Engineer: The target is a Cro/Cl family transcriptional regulator, with this sequence: MLTKLKELNQSEIARQLGVKPQAVQQWFKTKVPAERCPEIEKFTEGKVTCEELRPDVDWAVLRNSGK

The starting design is a 94-residue minibinder: PNNSSPAELREADRQIARINDLIAQVRRMRRAGADPYVTMDVLEEAREVIFDLLTLADRTNNEAALRTGKRLYDEVDPLVIETLQAQAVRAANQ

Predicted starting complex, target first:
Amino acid sequence: MLTKLKELNQSEIARQLGVKPQAVQQWFKTKVPAERCPEIEKFTEGKVTCEELRPDVDWAVLRNSGK
Amino acid sequence: PNNSSPAELREADRQIARINDLIAQVRRMRRAGADPYVTMDVLEEAREVIFDLLTLADRTNNEAALRTGKRLYDEVDPLVIETLQAQAVRAANQ
Repeated sequence: MLTKLKELNQSEIARQLGVKPQAVQQWFKTKVPAERCPEIEKFTEGKVTCEELRPDVDWAVLRNSGK
Repeated sequence: PNNSSPAELREADRQIARINDLIAQVRRMRRAGADPYVTMDVLEEAREVIFDLLTLADRTNNEAALRTGKRLYDEVDPLVIETLQAQAVRAANQ
């Protein structure tokens, strides 16, 4: 789980999102920015979810805010 | 122990001041009903400076700056979440 996220490799995350690897390093030392979580979920094809990245965020509310 | 040079201490202080200015700007923008996409740009800048501060703090073993940077990130985070909500509402009204 956490090891699996670690093996999903921070350099690949940086490449997919177009950010510096140092930014991704800081995310895993602090928090993944909430706005980046859907992008990560998408390129991992759901293997890493918004709920796993940021369990403190109410994703149901954010997904439904436009209704 | 803190290994910061005087120049590194000044840089950390400058970064902290900049972050606080950006956060204050976001709070004013929220009160004024500013465009949440523009608001997010300011939040992204604040986060970039926070990460610069955390990187400097790690390199110099400056624990006080590290604690401050983490606290500032925790302050920025709910503003990001609120701004995302505002973006979603605006997109639905288009």

How does it sit?

Analyst: Every structure and outcome here reflects a computed view of the interface rather than an experiment. On binder helix 2, Phe51 rests against target Ala23, Gln26 and Trp27, while Arg47 pairs with target Glu35 and Asp58 with target Lys29. Helix 3 runs past target Thr30, Lys31 and Arg54 toward Val57, Leu62 and Gly66.

Engineer: Taking that as the parent, how does the binder change p.Thr55Ser fare?

Analyst: It is about level by the score and is not kept. On helix 2, threonine hydrogen-bonds to target Gln26, which serine only grazes, so that bond appears dispensable.

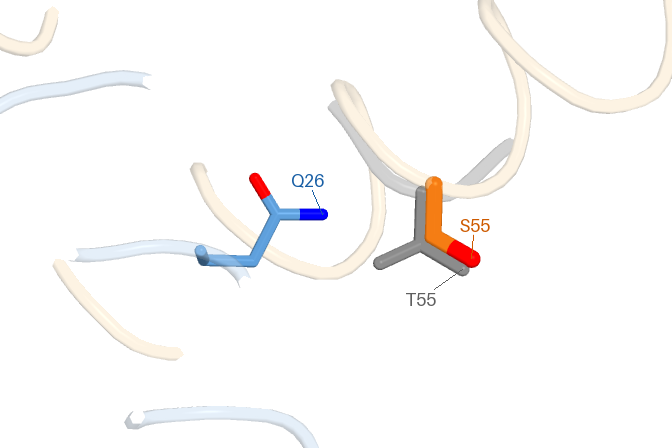
The p.Thr55Ser change beside target Gln26, with the old side chain gray, the new one orange and the target blue. In every panel, a dashed line is a polar contact in that particular model; a bond that most other predictions lack is treated as absent in the text.

Engineer: What about p.Asp77Trp?

Analyst: That mutant is far inferior by the score. Asp77, on helix 3, forms salt bridges with target Lys31 and Arg54; with tryptophan, the binder cannot be placed reliably. Lost charge and added bulk are both plausible causes.

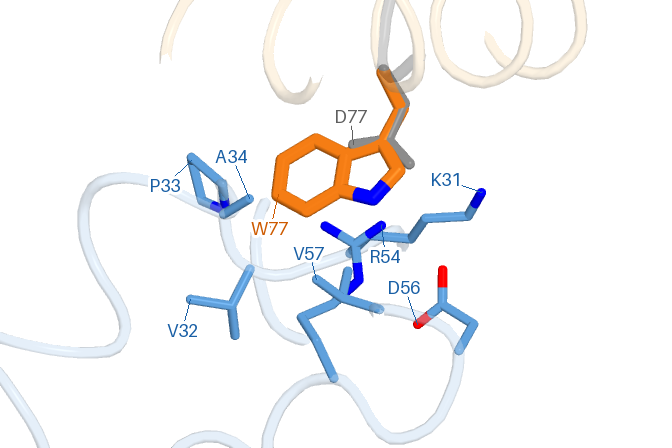
The p.Asp77Trp mutant overlaid on the parent's pose, near target Lys31, Arg54 and Asp56.

Engineer: And p.Leu84Lys?

Analyst: By the score, it is inferior. Leucine on helix 3 lies against target Ala34 and Glu35. Lysine instead pairs with target Glu35 and Glu39 in an altered pose, suggesting that new salt bridges do not make up for the original nonpolar fit.

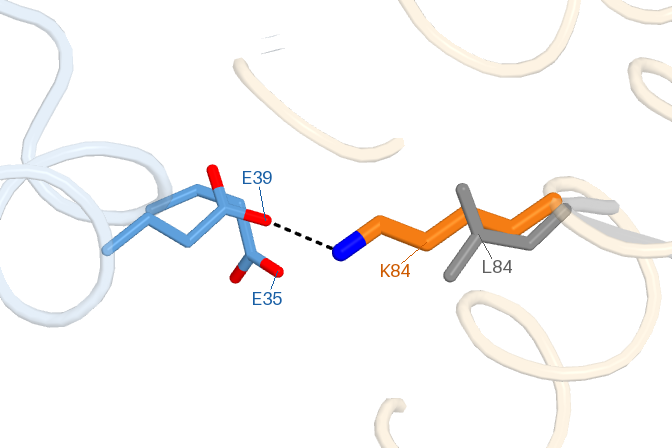
The p.Leu84Lys change near target Glu35 and Glu39, with the parent overlaid on the new pose.

Engineer: What does p.Asp74Asn/p.Leu84Arg do?

Analyst: It gives a far inferior score. No dependable pose emerges. Helix 3 gives up both the charge that pairs with target Lys31 and the leucine against Ala34 and Glu35, and their effects cannot be separated.

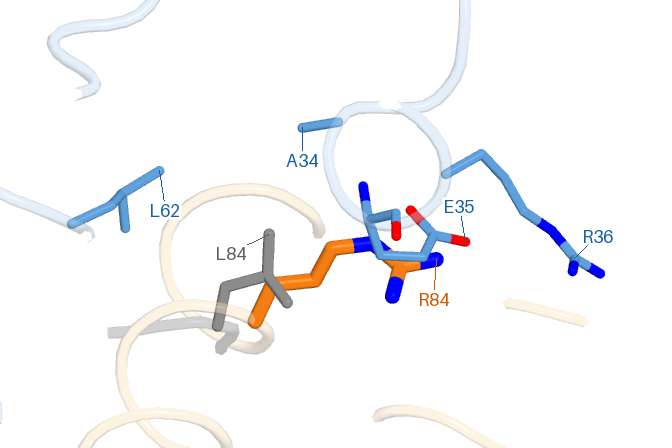
The p.Leu84Arg change overlaid on the parent's pose, near target Ala34, Glu35, Arg36 and Leu62.

Engineer: How about p.Val80Leu?

Analyst: The score is essentially unchanged, so the parent stays. Valine on helix 3 skims target Ala34 and Glu35, and leucine skims only Glu35. Helix 2 contacts shift around target Gln26 and Pro33 without evident benefit.

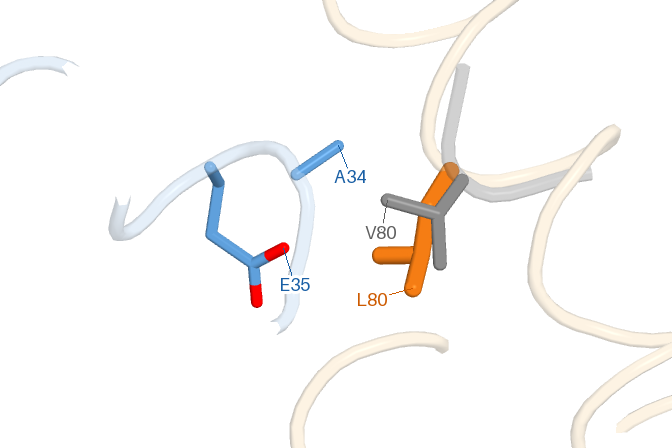
The p.Val80Leu change beside target Ala34 and Glu35.

Engineer: What happens with p.Leu66Ile/p.Tyr73Asp?

Analyst: This mutant is superior by the score and becomes the parent. Both positions lie on helix 3, and neither residue at 66 holds a steady target contact. Tyr73 lies against target Thr30 and Lys31 and hydrogen-bonds to the Lys31 backbone; aspartate trades that for a salt bridge to the same lysine. Binder Phe51 also gains contact with target Pro33. The charge pairing may help, but neither change is tested alone.

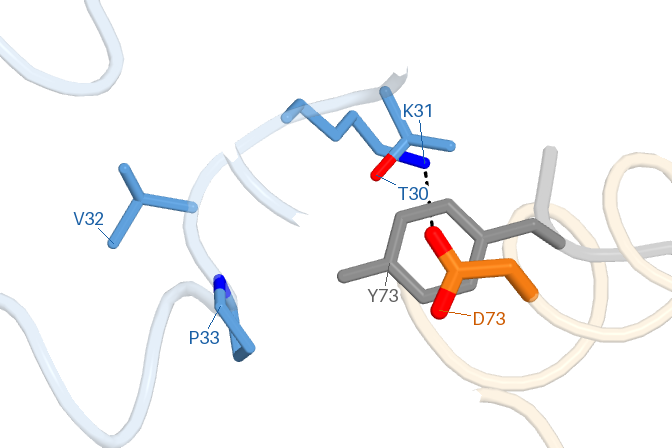
The p.Tyr73Asp change beside target Thr30, Lys31, Val32 and Pro33.

Engineer: On that parent, what about p.Thr55Ser/p.Val80Pro?

Analyst: It comes out far inferior by the score. In the parent, Thr55 brushes target Gln22 and Gln26 and Val80 rests on Glu35; the mutant has no trustworthy placement. Serine alone is tolerated in the starting design, so the likelier cause is proline, which interrupts backbone hydrogen bonding in a helix.

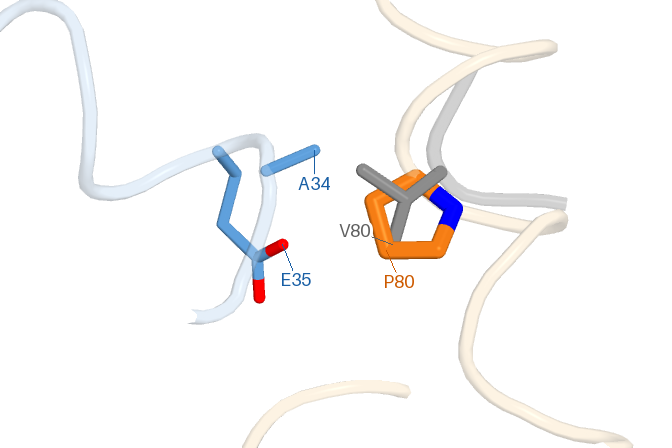
The p.Val80Pro change near target Ala34 and Glu35.

Engineer: And p.Arg47Leu?

Analyst: Its score is superior, and the change carries forward. Arginine on helix 2 contacts target Pro33 and forms a salt bridge with Glu35, but sits near the positive Arg54. Leucine keeps only the Pro33 contact. A neutral, nonpolar side chain probably suits the proline ring while avoiding repulsion, outweighing the lost bridge.

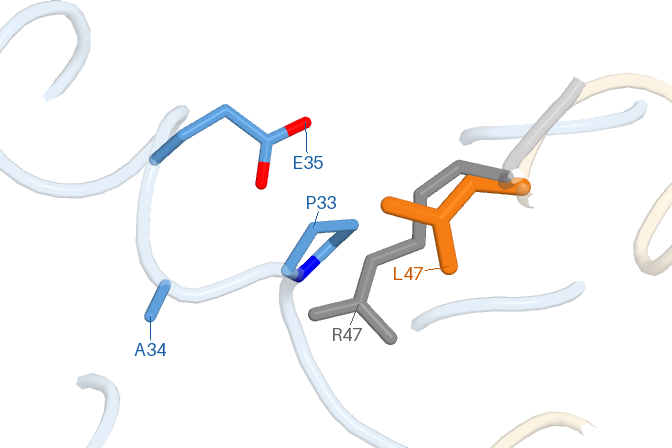
The p.Arg47Leu change beside target Pro33, Ala34 and Glu35.

Engineer: How does p.Asp73Trp compare?

Analyst: The mutant is superior by the score and takes over as parent. Aspartate's salt bridge to target Lys31 goes, but tryptophan spreads across the target loop from Thr30 to Pro33 and hydrogen-bonds to Thr30. Binder Asp77 also regains its bridge to Lys31. The broad ring seems to cover the loop while neighboring acids satisfy the lysine.

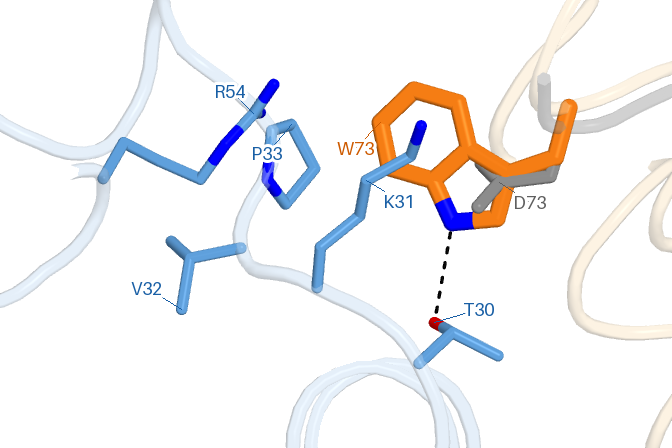
The p.Asp73Trp change with target Thr30 through Pro33 and Arg54.

Engineer: What of p.Gln85Ser?

Analyst: It roughly ties by the score and is not adopted. Glutamine on helix 3 leans on target Leu62, whereas the shorter serine hardly reaches Leu62 or Ser65. That packing apparently contributes little.

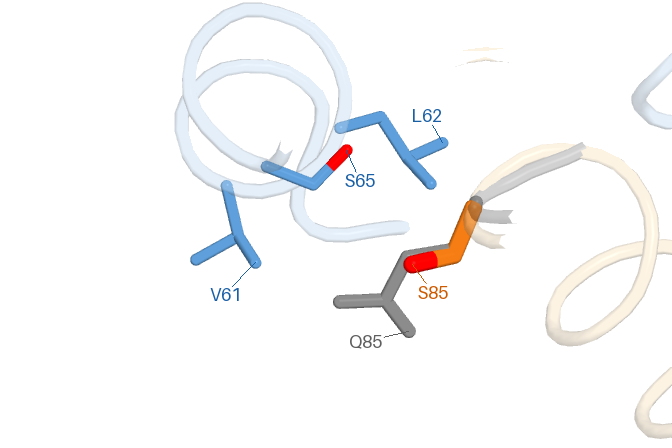
The p.Gln85Ser change near target Val61, Leu62 and Ser65.

Engineer: And p.Lys70Arg/p.Asp77Glu?

Analyst: By the score, this pair is far inferior. On helix 3, either residue at 70 just grazes target Thr30. Glu77 retains the bridges to target Lys31 and Arg54 and adds a hydrogen bond to the Ala34 backbone, but approaches the negative Glu35 instead of Asp56. Binder Leu47 loses target Pro33, and Trp73 loses its bond to Thr30. The longer acid may disturb the surrounding fit, though it is not isolated here.

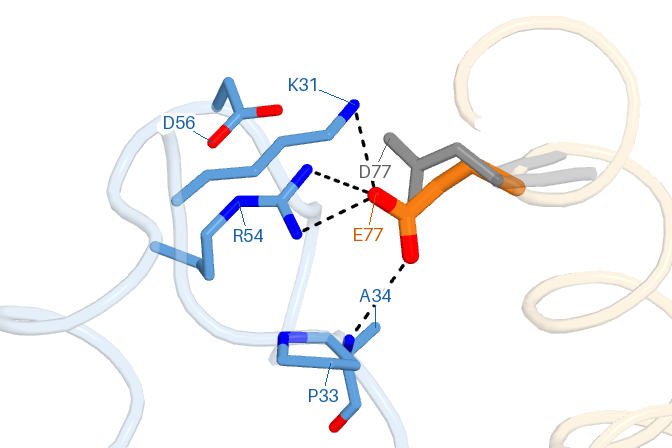
The p.Asp77Glu change among target Lys31, Pro33, Ala34, Arg54 and Asp56.

Engineer: Where does p.Phe51Arg land?

Analyst: It is far inferior to the parent by the score. Phenylalanine on helix 2 nestles against target Ala23, Gln26, Trp27 and Pro33; arginine keeps only the first two. Binder Glu48 and Asp52 also lose their salt bridges to target Lys20. This largely nonpolar patch probably suits a ring better than a flexible, charged chain.

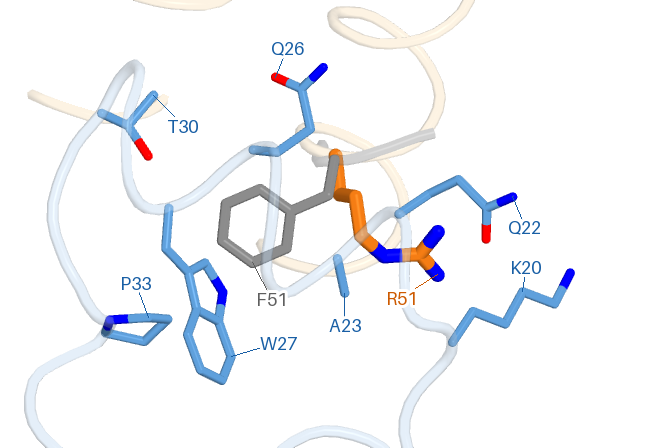
The p.Phe51Arg change near target Lys20, Ala23, Gln26, Trp27 and Pro33.

Engineer: What about p.Gln85Glu?

Analyst: The score is comparable, and the parent stands. Glutamate lies against target Leu62 as glutamine does, so this position seems to tolerate a negative charge.

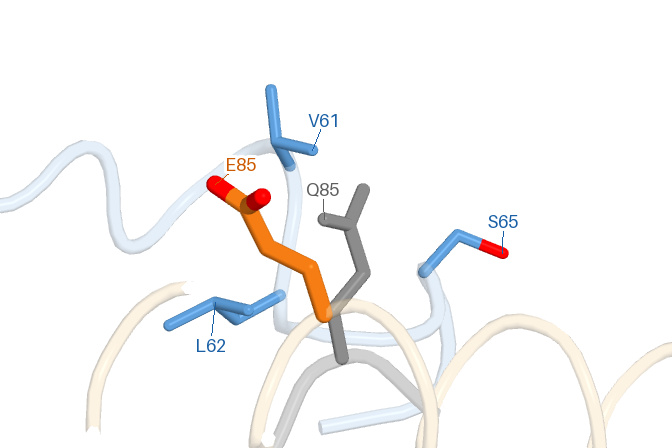
The p.Gln85Glu change beside target Val61, Leu62 and Ser65.

Engineer: And p.Ala92Asn?

Analyst: Neither superior nor inferior by the score, it is left aside. Near the end of helix 3, alanine touches target Gly66, and asparagine adds Ser65. Hydrogen bonds from helix 2 to target Gln22 and Gln26 disappear, with no clear net cost.

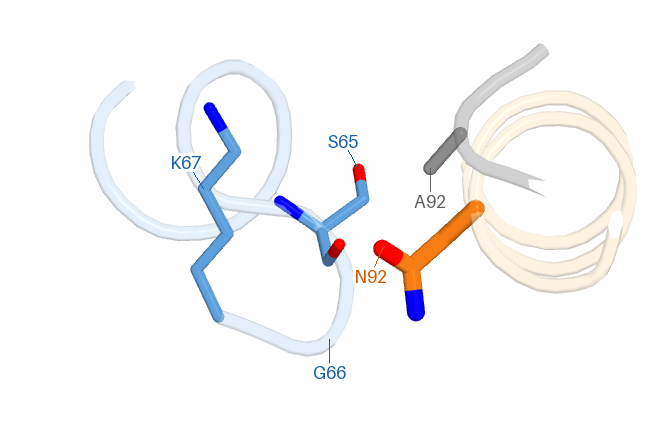
The p.Ala92Asn change near target Ser65, Gly66 and Lys67.

Engineer: How does p.Asp74Pro/p.Ala92Thr fare?

Analyst: That mutant is inferior by the score. Threonine keeps alanine's contact with target Gly66, but proline abandons the salt bridge to Lys31. Next door, binder Trp73 loses its bond to target Thr30 and its packing against Pro33. Lost charge or helix distortion at 74 is the likelier explanation, although the changes come together.

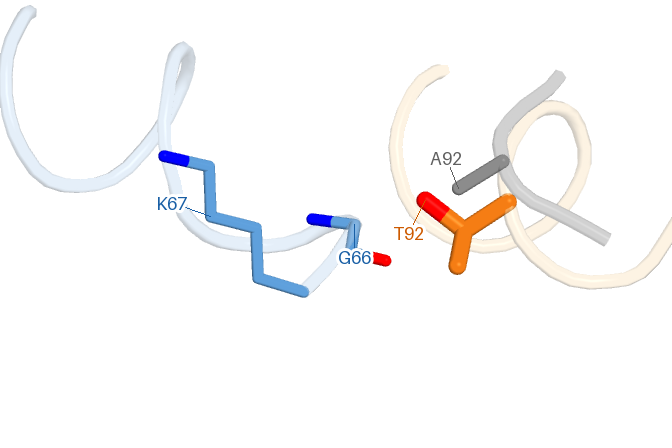
The p.Ala92Thr change beside target Gly66 and Lys67.

Engineer: What does p.Lys70Arg/p.Trp73Tyr give?

Analyst: A score on par with the parent, which stays. Arg70 settles against target Thr30, which lysine only brushes. Tyr73 covers target Thr30 and Lys31 and bonds to the Lys31 backbone, but lacks tryptophan's reach to Val32 and Pro33. Arginine may compensate for the smaller ring. Its tolerance here also points toward Glu77 as the trouble in the earlier pair.

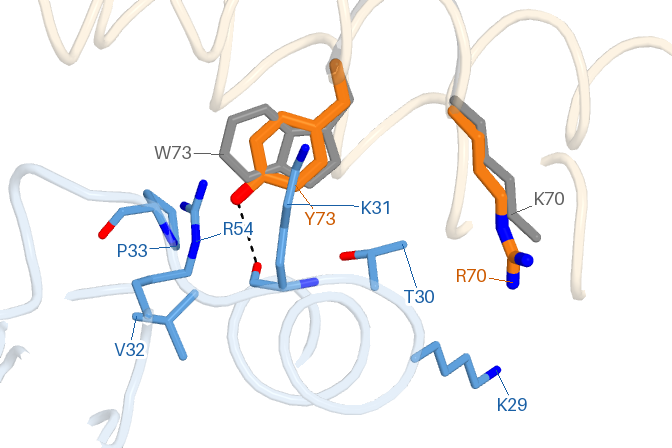
The p.Lys70Arg/p.Trp73Tyr changes with target Lys29 through Pro33 and Arg54.

Engineer: And p.Gln85Leu/p.Val89Tyr?

Analyst: It is about even by the score, and neither change is kept. Late in helix 3, leucine preserves the contact with target Leu62. Valine skims target Ser65, and tyrosine merely skims Ser65 and Gly66, so its extra bulk seems to go unused.

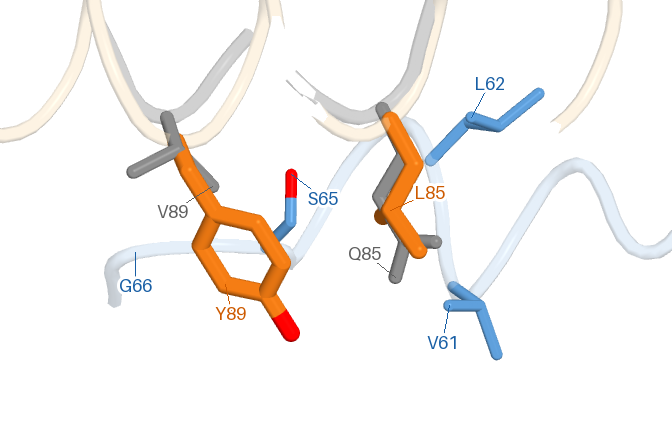
The p.Gln85Leu/p.Val89Tyr changes near target Val61, Leu62, Ser65 and Gly66.

Engineer: Which design is best overall?

Analyst: The one carrying p.Arg47Leu/p.Leu66Ile/p.Tyr73Trp relative to the start. It is far superior to the start by the score, with a confidently predicted interface. Its sequence is: PNNSSPAELREADRQIARINDLIAQVRRMRRAGADPYVTMDVLEEALEVIFDLLTLADRTNNEAAIRTGKRLWDEVDPLVIETLQAQAVRAANQ

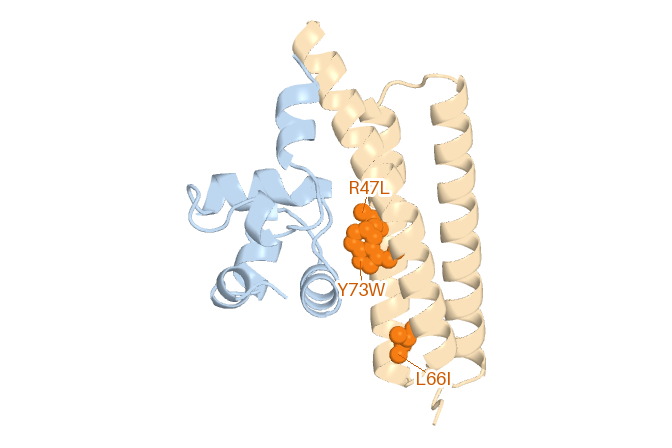
The final complex, with the target pale blue, the binder pale orange and the side chains of p.Arg47Leu/p.Leu66Ile/p.Tyr73Trp as orange spheres.

Engineer: So what does this target want from a binder?

Analyst: The predictions favor nonpolar packing around target Pro33, flanked by acids. On the binder, that means phenylalanine at 51 against target Trp27 and Pro33, leucine at 47, and tryptophan at 73 across the target loop, although tyrosine with Arg70 does comparably. They favor the short acid Asp77 between target Lys31 and Arg54, and leucine at 84 against target Ala34 and Glu35. Binder Asp74 probably helps at target Lys31, while Glu48, Asp52 and Asp58 pair with target Lys20 or Lys29 but are never varied.

Binder positions 85 and 92 appear permissive, as does 55 toward serine, and the contribution of Ile66 is unresolved. The predictions disfavor positive charge at 47, 51 or 84, larger side chains at 77 and, judging from paired changes, proline within helix 3.